Biochemist: The target is an ArsR/SmtB family metalloregulator transcription factor from the Bacillus amyloliquefaciens group: MEKAEINHIIDFLKLLSDKSKFKILILLSHKKMYANEIAEQLNLTNATISHHMRILTLQGLVESTRNQNKTYYYLNSSKFDSLLNGLLKKFKAVPGLDGDE

The starting antibody Fv, numbered sequentially along each chain, with HC (heavy) or LC (light) marking its residues: VH: EVKLHQSGAELVNPGASVKISCKAPGYSSTLGLIEWVKQRPGHGLEWIGEINSSSGKTNYNEKFKDKATFTADTSSNTAYMQLSSLTSDDSAVYYCAKYDYPYWGQGTTVTVSS VL: DIELTQSPSSMYASLGERVTITCKASQDVDDEVNWFQQKPGKSPKTLIYHATLLEDGVPSRFSGSGSGQDYSLIISSLEFEDMGIYYCLQYDSIPDTFGGGTKLELK

Predicted starting complex, target first:
């Protein structure tokens, strides 16, 4: 139960530790974007963005939709918030003394 | 190994309908944007269309808009494709895949008997 | 619809040979090309995505190159397990479209 939740939080932190993935998530928290727009703003190649987006979508943090024959990406806000809140909850609990598990 | 699991093979009569499922077993996340592909021997691969499993939005290949209907169930993390008014031309293997095709389902064989 | 023309449609090659398979699109597809392998009775397995990026777990003897309308899949040194049918796929514009396939057989 708690072990699986901690593993999800650790995977989330690993993704955030990548500077490019972190910047991508910040951009997508503000608006939906096409891959080439992300590449332009971050001064990265389209191939590099494609690699990051593949990982972020497989992890469920980013979703994609095709509109007018172009793919745009947006943040999975509910999953992002859930992971962030789960992280905050772990740091608020006093180990071994609090029954709010 | 298989990261998208499809429902089993179907043997059906002409004029019937079939509903194929596509599920991501063992994942905690959404299916995302799911692609559906038809493969017939000697006819190559044809894109049927796609569904955004979260929003339910679809894009259909014009060739299949009157043949296929996509749905998704977010609670079960499962996408569906229904094929209607089946004919022998619909006998094929049908695949689901995630957008940009990182991996494919194992395929579902549909055989329309005479 | 974007047409993908694969060449050759079939070929024979010896173990250890360098194999090149080409895919020509009817218009620029902005490197949104995947290559996949299919063995008899099996589902497709993606080898290369975004024209040049190696899928995780795929042997490094596979590589992709190209841009615009012209793309290639390269096997640097053919191994027995590489027999099968290879397809290119574009996902730049809906409908997604596939090349006709290249059947690779051992000489």
């Amino acid at each position: 139960m708690e072990k699986a939740e901690i593993n999800h939080i650790i995977d989330f932190l690993k993704l955030l530790s990548d500077k490019s993935k972190f910047k991508i998530l910040i951009l997508l928290s503000h608006k939906k974007m096409y891959a080439n727009e992300i590449a332009e703003q971050l001064n990265l190649t389209n191939a590099t963005i494609s690699h990051h987006m593949r990982i972020l979508t497989l992890q469920g943090l980013v979703e994609s939709t095709r509109n007018q024959n172009k793919t745009y990406y947006y943040l999975n806000s509910s999953k992002f918030d859930s992971l962030l809140n789960g992280l905050l909850k772990k740091f608020k609990a006093v180990p071994g003394l609090d029954g709010d598990e | 190994e298989v990261k998208l699991h499809q429902s089993g093979a179907e043997l059906v009569n002409p004029g019937a309908s079939v509903k194929i499922s596509c599920k991501a077993p063992g994942y905690s996340s959404t299916l995302g944007l799911i692609e559906w592909v038809k493969q017939r021997p000697g006819h190559g691969l044809e894109w049927i269309g796609e569904i955004n499993s979260s929003s339910g939005k679809t894009n259909y290949n014009e060739k299949f808009k009157d043949k296929a209907t996509f749905t998704a169930d977010t609670s079960s993390n499962t996408a569906y494709m229904q094929l209607s008014s089946l004919t022998s031309d619909d006998s094929a293997v049908y695949y689901c895949a995630k957008y940009d095709y990182p991996y494919w389902g194992q395929g579902t064989t549909v055989t329309v008997s005479s | 619809d974007i047409e993908l023309t694969q060449s050759p449609s079939s070929m024979y090659a010896s173990l250890g040979e360098r194999v090149t398979i080409t895919c020509k699109a009817s218009q620029d597809v902005d490197d949104e090309v995947n290559w996949f392998q299919q063995k008899p009775g099996k589902s497709p397995k993606t080898l290369i995505y975004h024209a040049t990026l190696l899928e995780d777990g795929v042997p490094s003897r596979f590589s992709g190159s190209g841009s615009g309308q012209d793309y290639s899949l390269i096997i640097s040194s053919l191994e027995f397990e590489d027999m099968g049918i290879y397809y290119c796929l574009q996902y730049d514009s809906i409908p997604d479209t596939f090349g006709g396939g290249t059947k690779l057989e051992l000489k």

Structural biologist: All structures and binding changes here are computed, not measured.

Biochemist: Does LC Y49L make this a weaker binder?

Structural biologist: Yes, it is predicted to be weaker. Framework LC Tyr49 hydrogen-bonds to target His51 and packs against His51 and Arg54. Leucine lacks both ring and hydroxyl, which may explain why no reliable pose emerges.

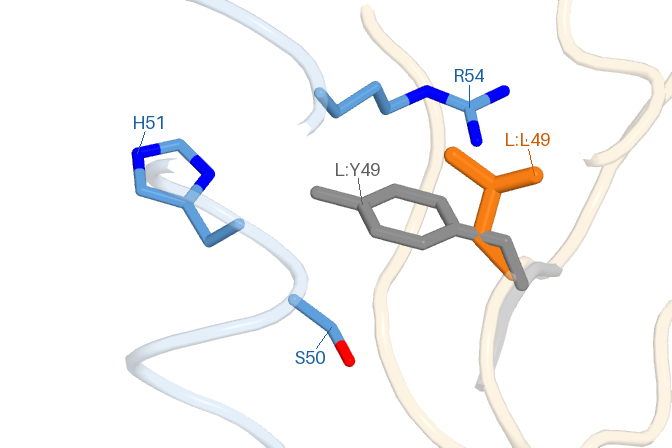
LC Y49L overlaid on the earlier pose near Ser50, His51 and Arg54, with the old side chain gray, the new orange and target residues blue. These views use one predicted model apiece and draw its polar contacts as dashes; some don't hold up in repeat predictions, and the text doesn't count them.

Biochemist: Should I expect HC N59Y with LC H50K to change binding?

Structural biologist: Yes, for the worse, the model says. HC Asn59 only grazes Arg66, while LC His50 packs against Ala47 and Ser50 and hydrogen-bonds to Ser50. Flexible lysine may fit that helix poorly, but the pose is uncertain and either mutation could be responsible.

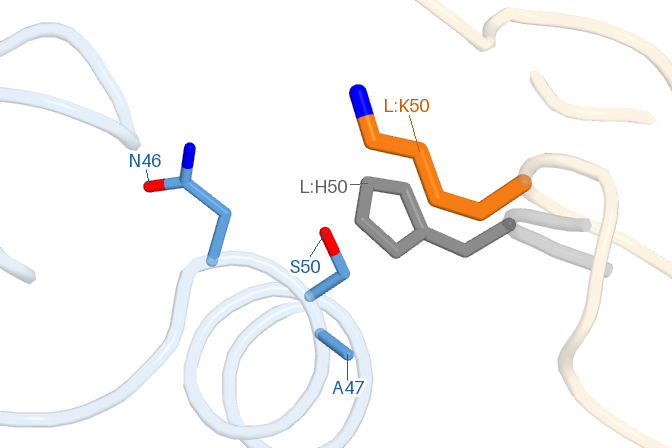
LC H50K beside target Asn46, Ala47 and Ser50.

Biochemist: Should HC E50Q with HC D100E be avoided?

Structural biologist: Yes, predicted binding drops. HC Glu50 forms a salt bridge with Arg66, and HC Asp100 with Arg54. Neutralizing one acid and lengthening the other could disturb either bridge, though the variant can't be placed reliably.

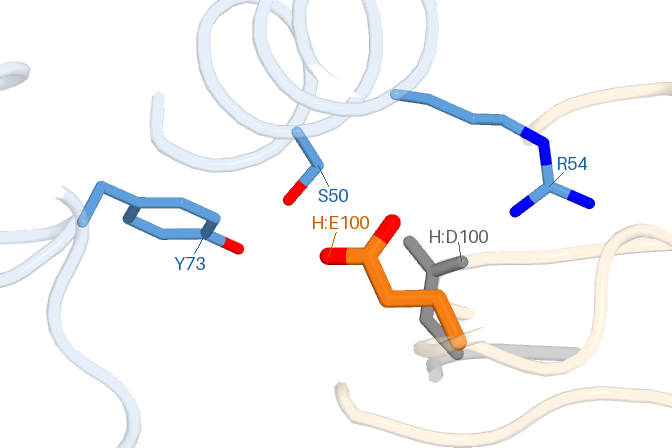
HC D100E overlaid on the earlier pose near target Ser50, Arg54 and Tyr73.

Biochemist: Does HC N52G improve affinity?

Structural biologist: No, predicted affinity falls, and the pose is unresolved. HC Asn52 in CDR-H2 hydrogen-bonds to Thr65, Tyr74 and the Ser64 backbone. Glycine has no side chain to reach those strands.

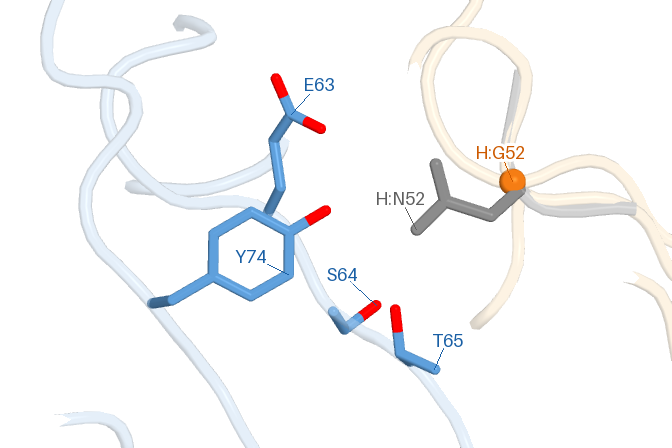
HC N52G overlaid on the earlier pose near target Glu63, Ser64, Thr65 and Tyr74.

Biochemist: Explain how HC Y27L with HC S28P changes binding.

Structural biologist: The pair boosts predicted binding and becomes the template. Neither residue at HC 27 holds a steady contact, and HC 28 goes from brushing His8 and Lys79 to brushing Gln59 and Lys79. Contacts don't explain the gain; proline might stiffen CDR-H1.

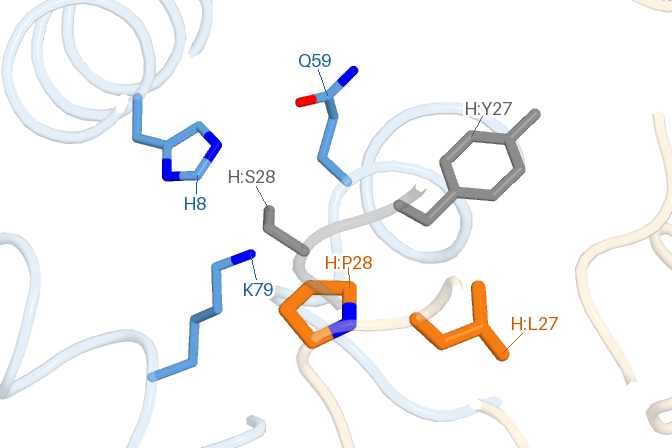
HC S28P and Y27L with target His8, Gln59 and Lys79.

Biochemist: Predict how HC P102M affects complex formation.

Structural biologist: It is predicted to be strongly disfavoured, with no dependable pose. HC Pro102 rests against Arg54 and Leu58. Methionine is also hydrophobic, but probably loses the compact ring's hold on CDR-H3 shape.

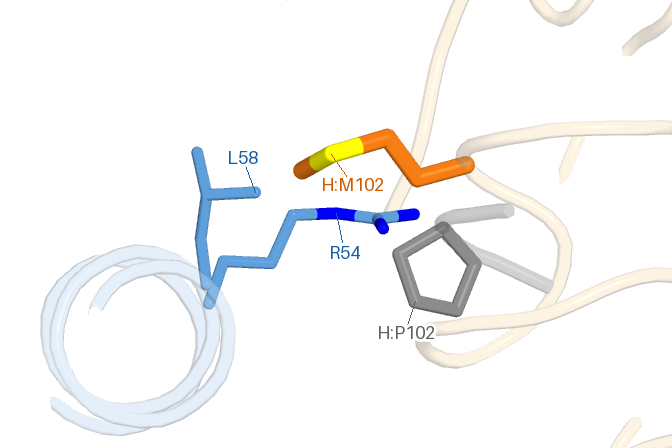
HC P102M beside target Arg54 and Leu58.

Biochemist: Does LC I94R weaken binding?

Structural biologist: Yes, greatly, in the prediction. LC Ile94 in CDR-L3 packs against Arg66. The variant's placement is unclear, but a second positive charge there could repel that arginine.

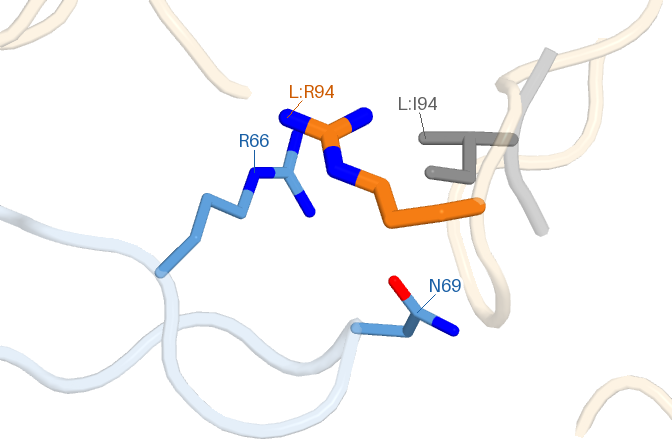
LC I94R beside target Arg66 and Asn69.

Biochemist: Will HC Y101E with LC H50F leave binding intact?

Structural biologist: No, predicted binding is far worse. HC Tyr101 only skims Arg54, and phenylalanine can't reproduce LC His50's hydrogen bond to Ser50. The pose is unsettled, and neither mutation can be singled out.

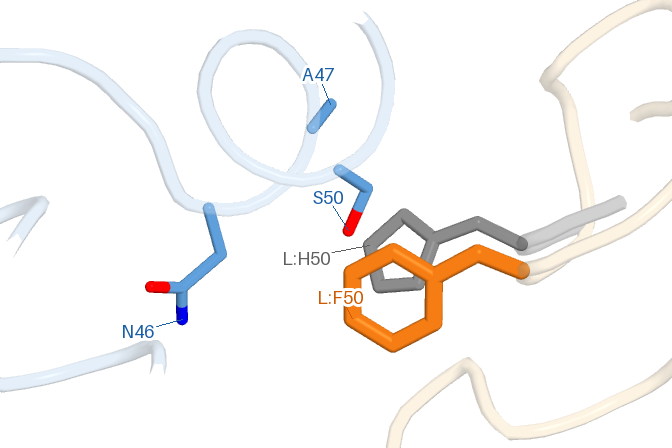
LC H50F overlaid on the earlier pose near target Asn46, Ala47 and Ser50.

Biochemist: Should HC P102Y be avoided?

Structural biologist: Yes, predicted binding drops sharply, with no trustworthy pose. Like methionine, tyrosine is larger than proline and frees the backbone, suggesting that the spot against Arg54 and Leu58 wants something compact and rigid.

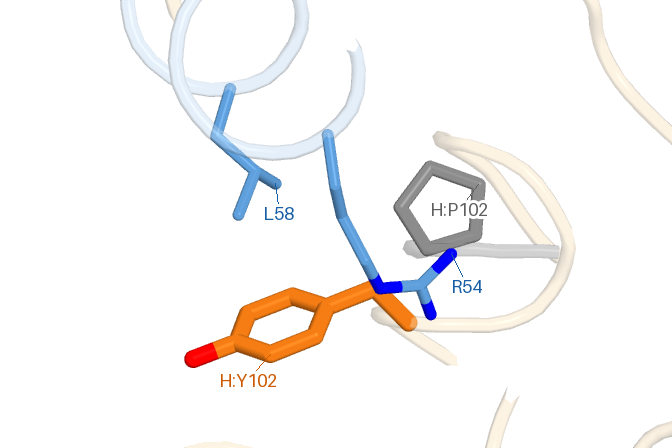
HC P102Y beside target Arg54 and Leu58.

Biochemist: Does HC Y101F with LC Y91M improve affinity?

Structural biologist: No, computed affinity plunges and the model can't settle the complex. HC Tyr101 has little target contact, and LC Tyr91 bonds to Arg66 through its backbone, which methionine retains. The contacts don't explain this loss.

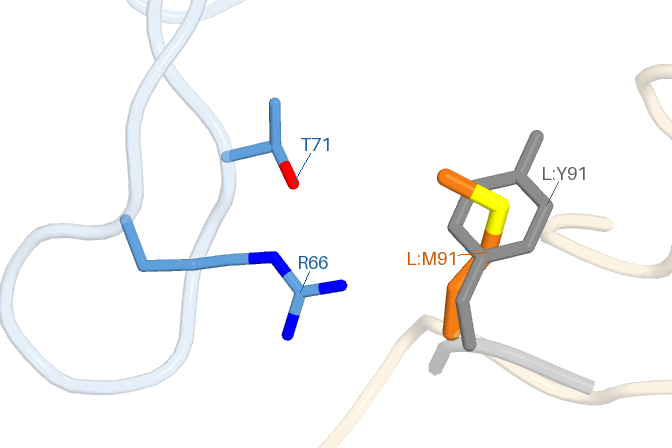
LC Y91M beside target Arg66 and Thr71.

Biochemist: Briefly, how does LC E55L change binding?

Structural biologist: It severely erodes predicted binding and leaves the pose in doubt. LC Glu55 in CDR-L2 forms a salt bridge with Arg54, which uncharged leucine cannot. That arginine seems to need this acid alongside HC Asp100.

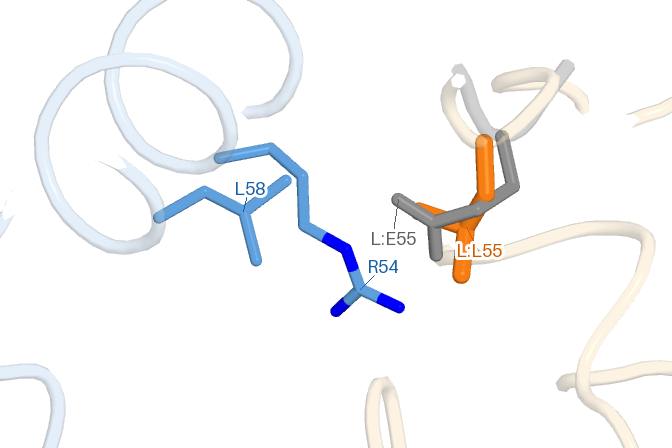
LC E55L overlaid on the earlier pose near target Arg54 and Leu58.

Biochemist: What do HC L27Y and HC N52Q together do to complex formation?

Structural biologist: They are predicted to favour it, and both enter the template. Where HC Leu27 had no steady contact, the restored tyrosine packs against His8 and hydrogen-bonds to Asp11. HC Asn52 was by now just grazing Thr65; the longer glutamine bonds to the Ser64 backbone. HC Ser54 also gains a hydrogen bond to Tyr74. Either mutation could drive the gain.

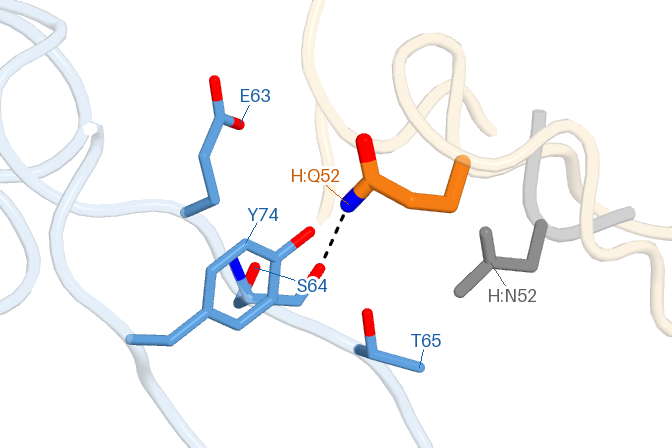
HC N52Q beside target Glu63, Ser64, Thr65 and Tyr74.

Biochemist: Do HC P28R and HC L33G make a weaker binder?

Structural biologist: Yes, much weaker by prediction. HC Pro28 now packs against Gln59 and bonds to Lys79 through its backbone; arginine merely brushes His8 and Lys79. Glycine loses HC Leu33's packing on Thr65. The HC Tyr27 bond to Asp11 and the HC Asp100 salt bridge to Arg54 also go, perhaps because CDR-H1 loosens.

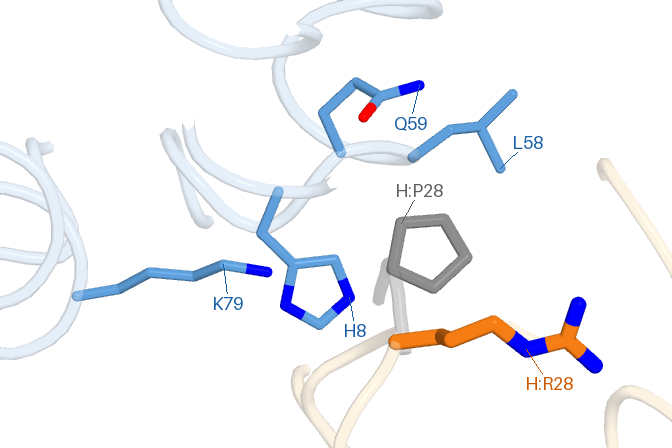
HC P28R with target His8, Leu58, Gln59 and Lys79.

Biochemist: Should I expect HC Y103F with LC D96W to change binding?

Structural biologist: Yes, expect it to be far worse. HC Tyr103 lies against Leu58, whereas phenylalanine makes no lasting contact. Tryptophan trades LC Asp96's salt bridge with Arg66 for a glancing touch, and LC Tyr91's backbone bond to Arg66 disappears. New packing by HC Tyr27 on Lys79 and LC Leu53 on Ala47 apparently can't compensate.

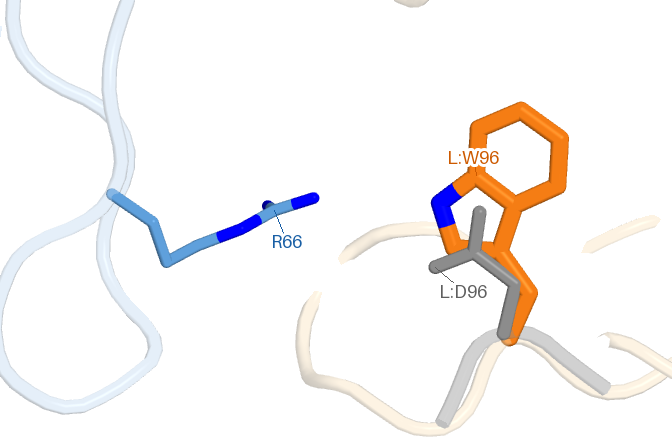
LC D96W beside target Arg66.

Biochemist: Should HC Y99F with LC Y91D be avoided?

Structural biologist: Yes, modelled binding falls steeply. HC Tyr99 packs against Arg66 and Thr71 and hydrogen-bonds to Thr71; phenylalanine, lacking the hydroxyl, shows only a backbone bond to Arg54. LC Asp91 loses the backbone bond to Arg66. HC Asp100 abandons Arg54 for Thr57 and Ser64, and HC Glu35 loses its Arg66 salt bridge, so the interface appears to shift.

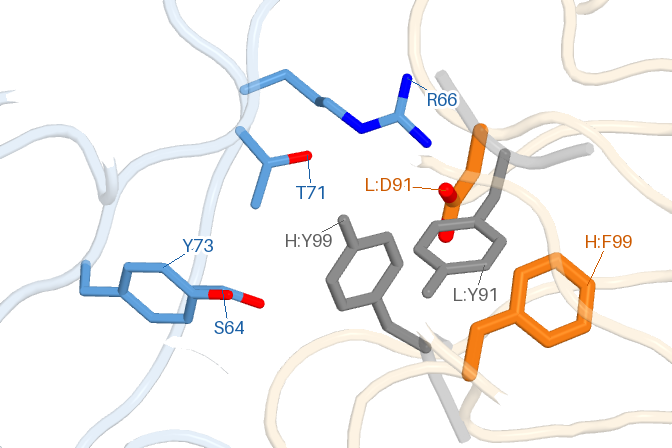
HC Y99F and LC Y91D with target Ser64, Arg66, Thr71 and Tyr73.

Biochemist: Does HC L33N improve affinity?

Structural biologist: No, predicted affinity is much lower. HC Leu33 packs against Thr65, while polar asparagine only skims Ser64 and Thr65. HC Gln52 gains packing on Thr65 and Tyr74, but LC Tyr91's bond to Arg66 goes. Nonpolar bulk seems to matter here.

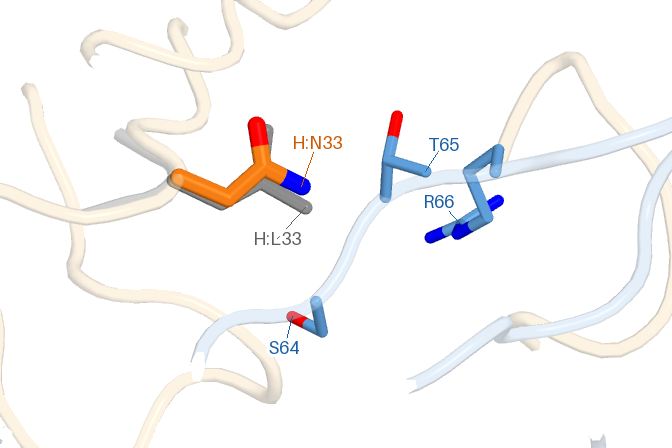
HC L33N beside target Ser64, Thr65 and Arg66.

Biochemist: Explain how HC G32N with HC Y101M changes binding.

Structural biologist: It erodes predicted binding badly, leaving no convincing pose. HC Gly32 and HC Tyr101 only brush Glu63 and Arg54, respectively, so contacts explain little. Either residue might support its loop's shape.

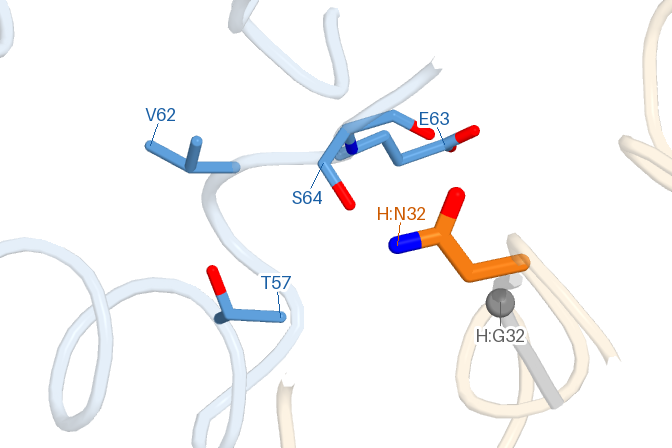
HC G32N with target Thr57, Val62, Glu63 and Ser64.

Biochemist: Predict the effect of LC Y91T on complex formation.

Structural biologist: It is predicted to be favoured, so this becomes the template. Threonine keeps tyrosine's backbone hydrogen bond to Arg66, leaving the gain unexplained by that contact. Its branched side chain may suit CDR-L3; methionine and aspartate appeared only with other mutations, so they aren't clean comparisons.

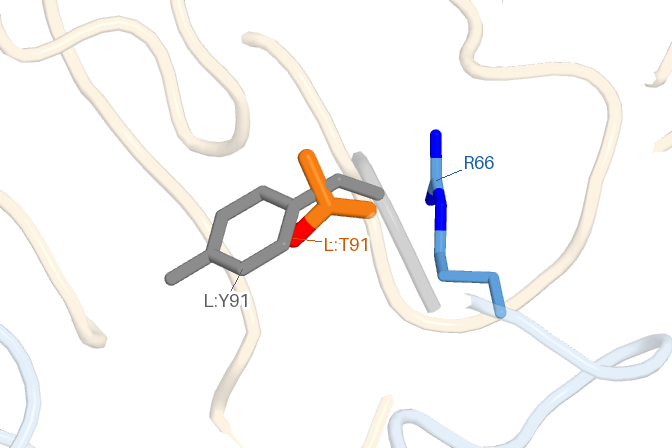
LC Y91T beside target Arg66.

Biochemist: Which design is best overall?

Structural biologist: That one, carrying HC S28P, HC N52Q and LC Y91T. It is predicted to bind far better than the start, with moderate confidence in its interface.

Its sequence is: VH: EVKLHQSGAELVNPGASVKISCKAPGYPSTLGLIEWVKQRPGHGLEWIGEIQSSSGKTNYNEKFKDKATFTADTSSNTAYMQLSSLTSDDSAVYYCAKYDYPYWGQGTTVTVSS VL: DIELTQSPSSMYASLGERVTITCKASQDVDDEVNWFQQKPGKSPKTLIYHATLLEDGVPSRFSGSGSGQDYSLIISSLEFEDMGIYYCLQTDSIPDTFGGGTKLELK

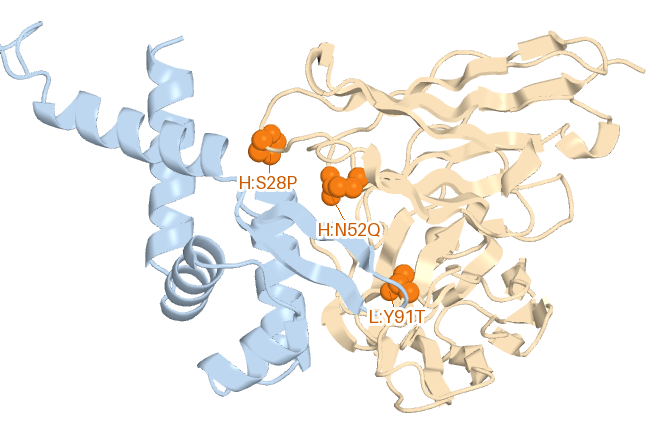
The final complex, with the target pale blue, the binder pale orange and side chains differing from the start as orange spheres.

Biochemist: What does this target want from a binder?

Structural biologist: The predictions favour acids around two target arginines: HC Glu35, HC Glu50 and LC Asp96 at Arg66, and HC Asp100 and LC Glu55 at Arg54. Arg66 also takes packing from HC Tyr99 and LC Ile94, and a backbone bond from LC 91, where threonine beats tyrosine.

Along the target's Ala47 to Leu58 stretch, they favour rings: LC Tyr49, LC His50, compact HC Pro102 and HC Tyr103. The strands suit nonpolar HC Leu33 and a hydrogen-bonding amide at HC 52. HC Tyr27 and HC Pro28 cover the edge at His8, Gln59 and Lys79, though neither was tested alone.

The predictions argue against removing those acids, placing positive charge beside Arg66, enlarging HC 102, or stripping the side chain from HC 52. They also counsel caution at HC Tyr101: it makes little contact, yet every pair that changed it fared far worse.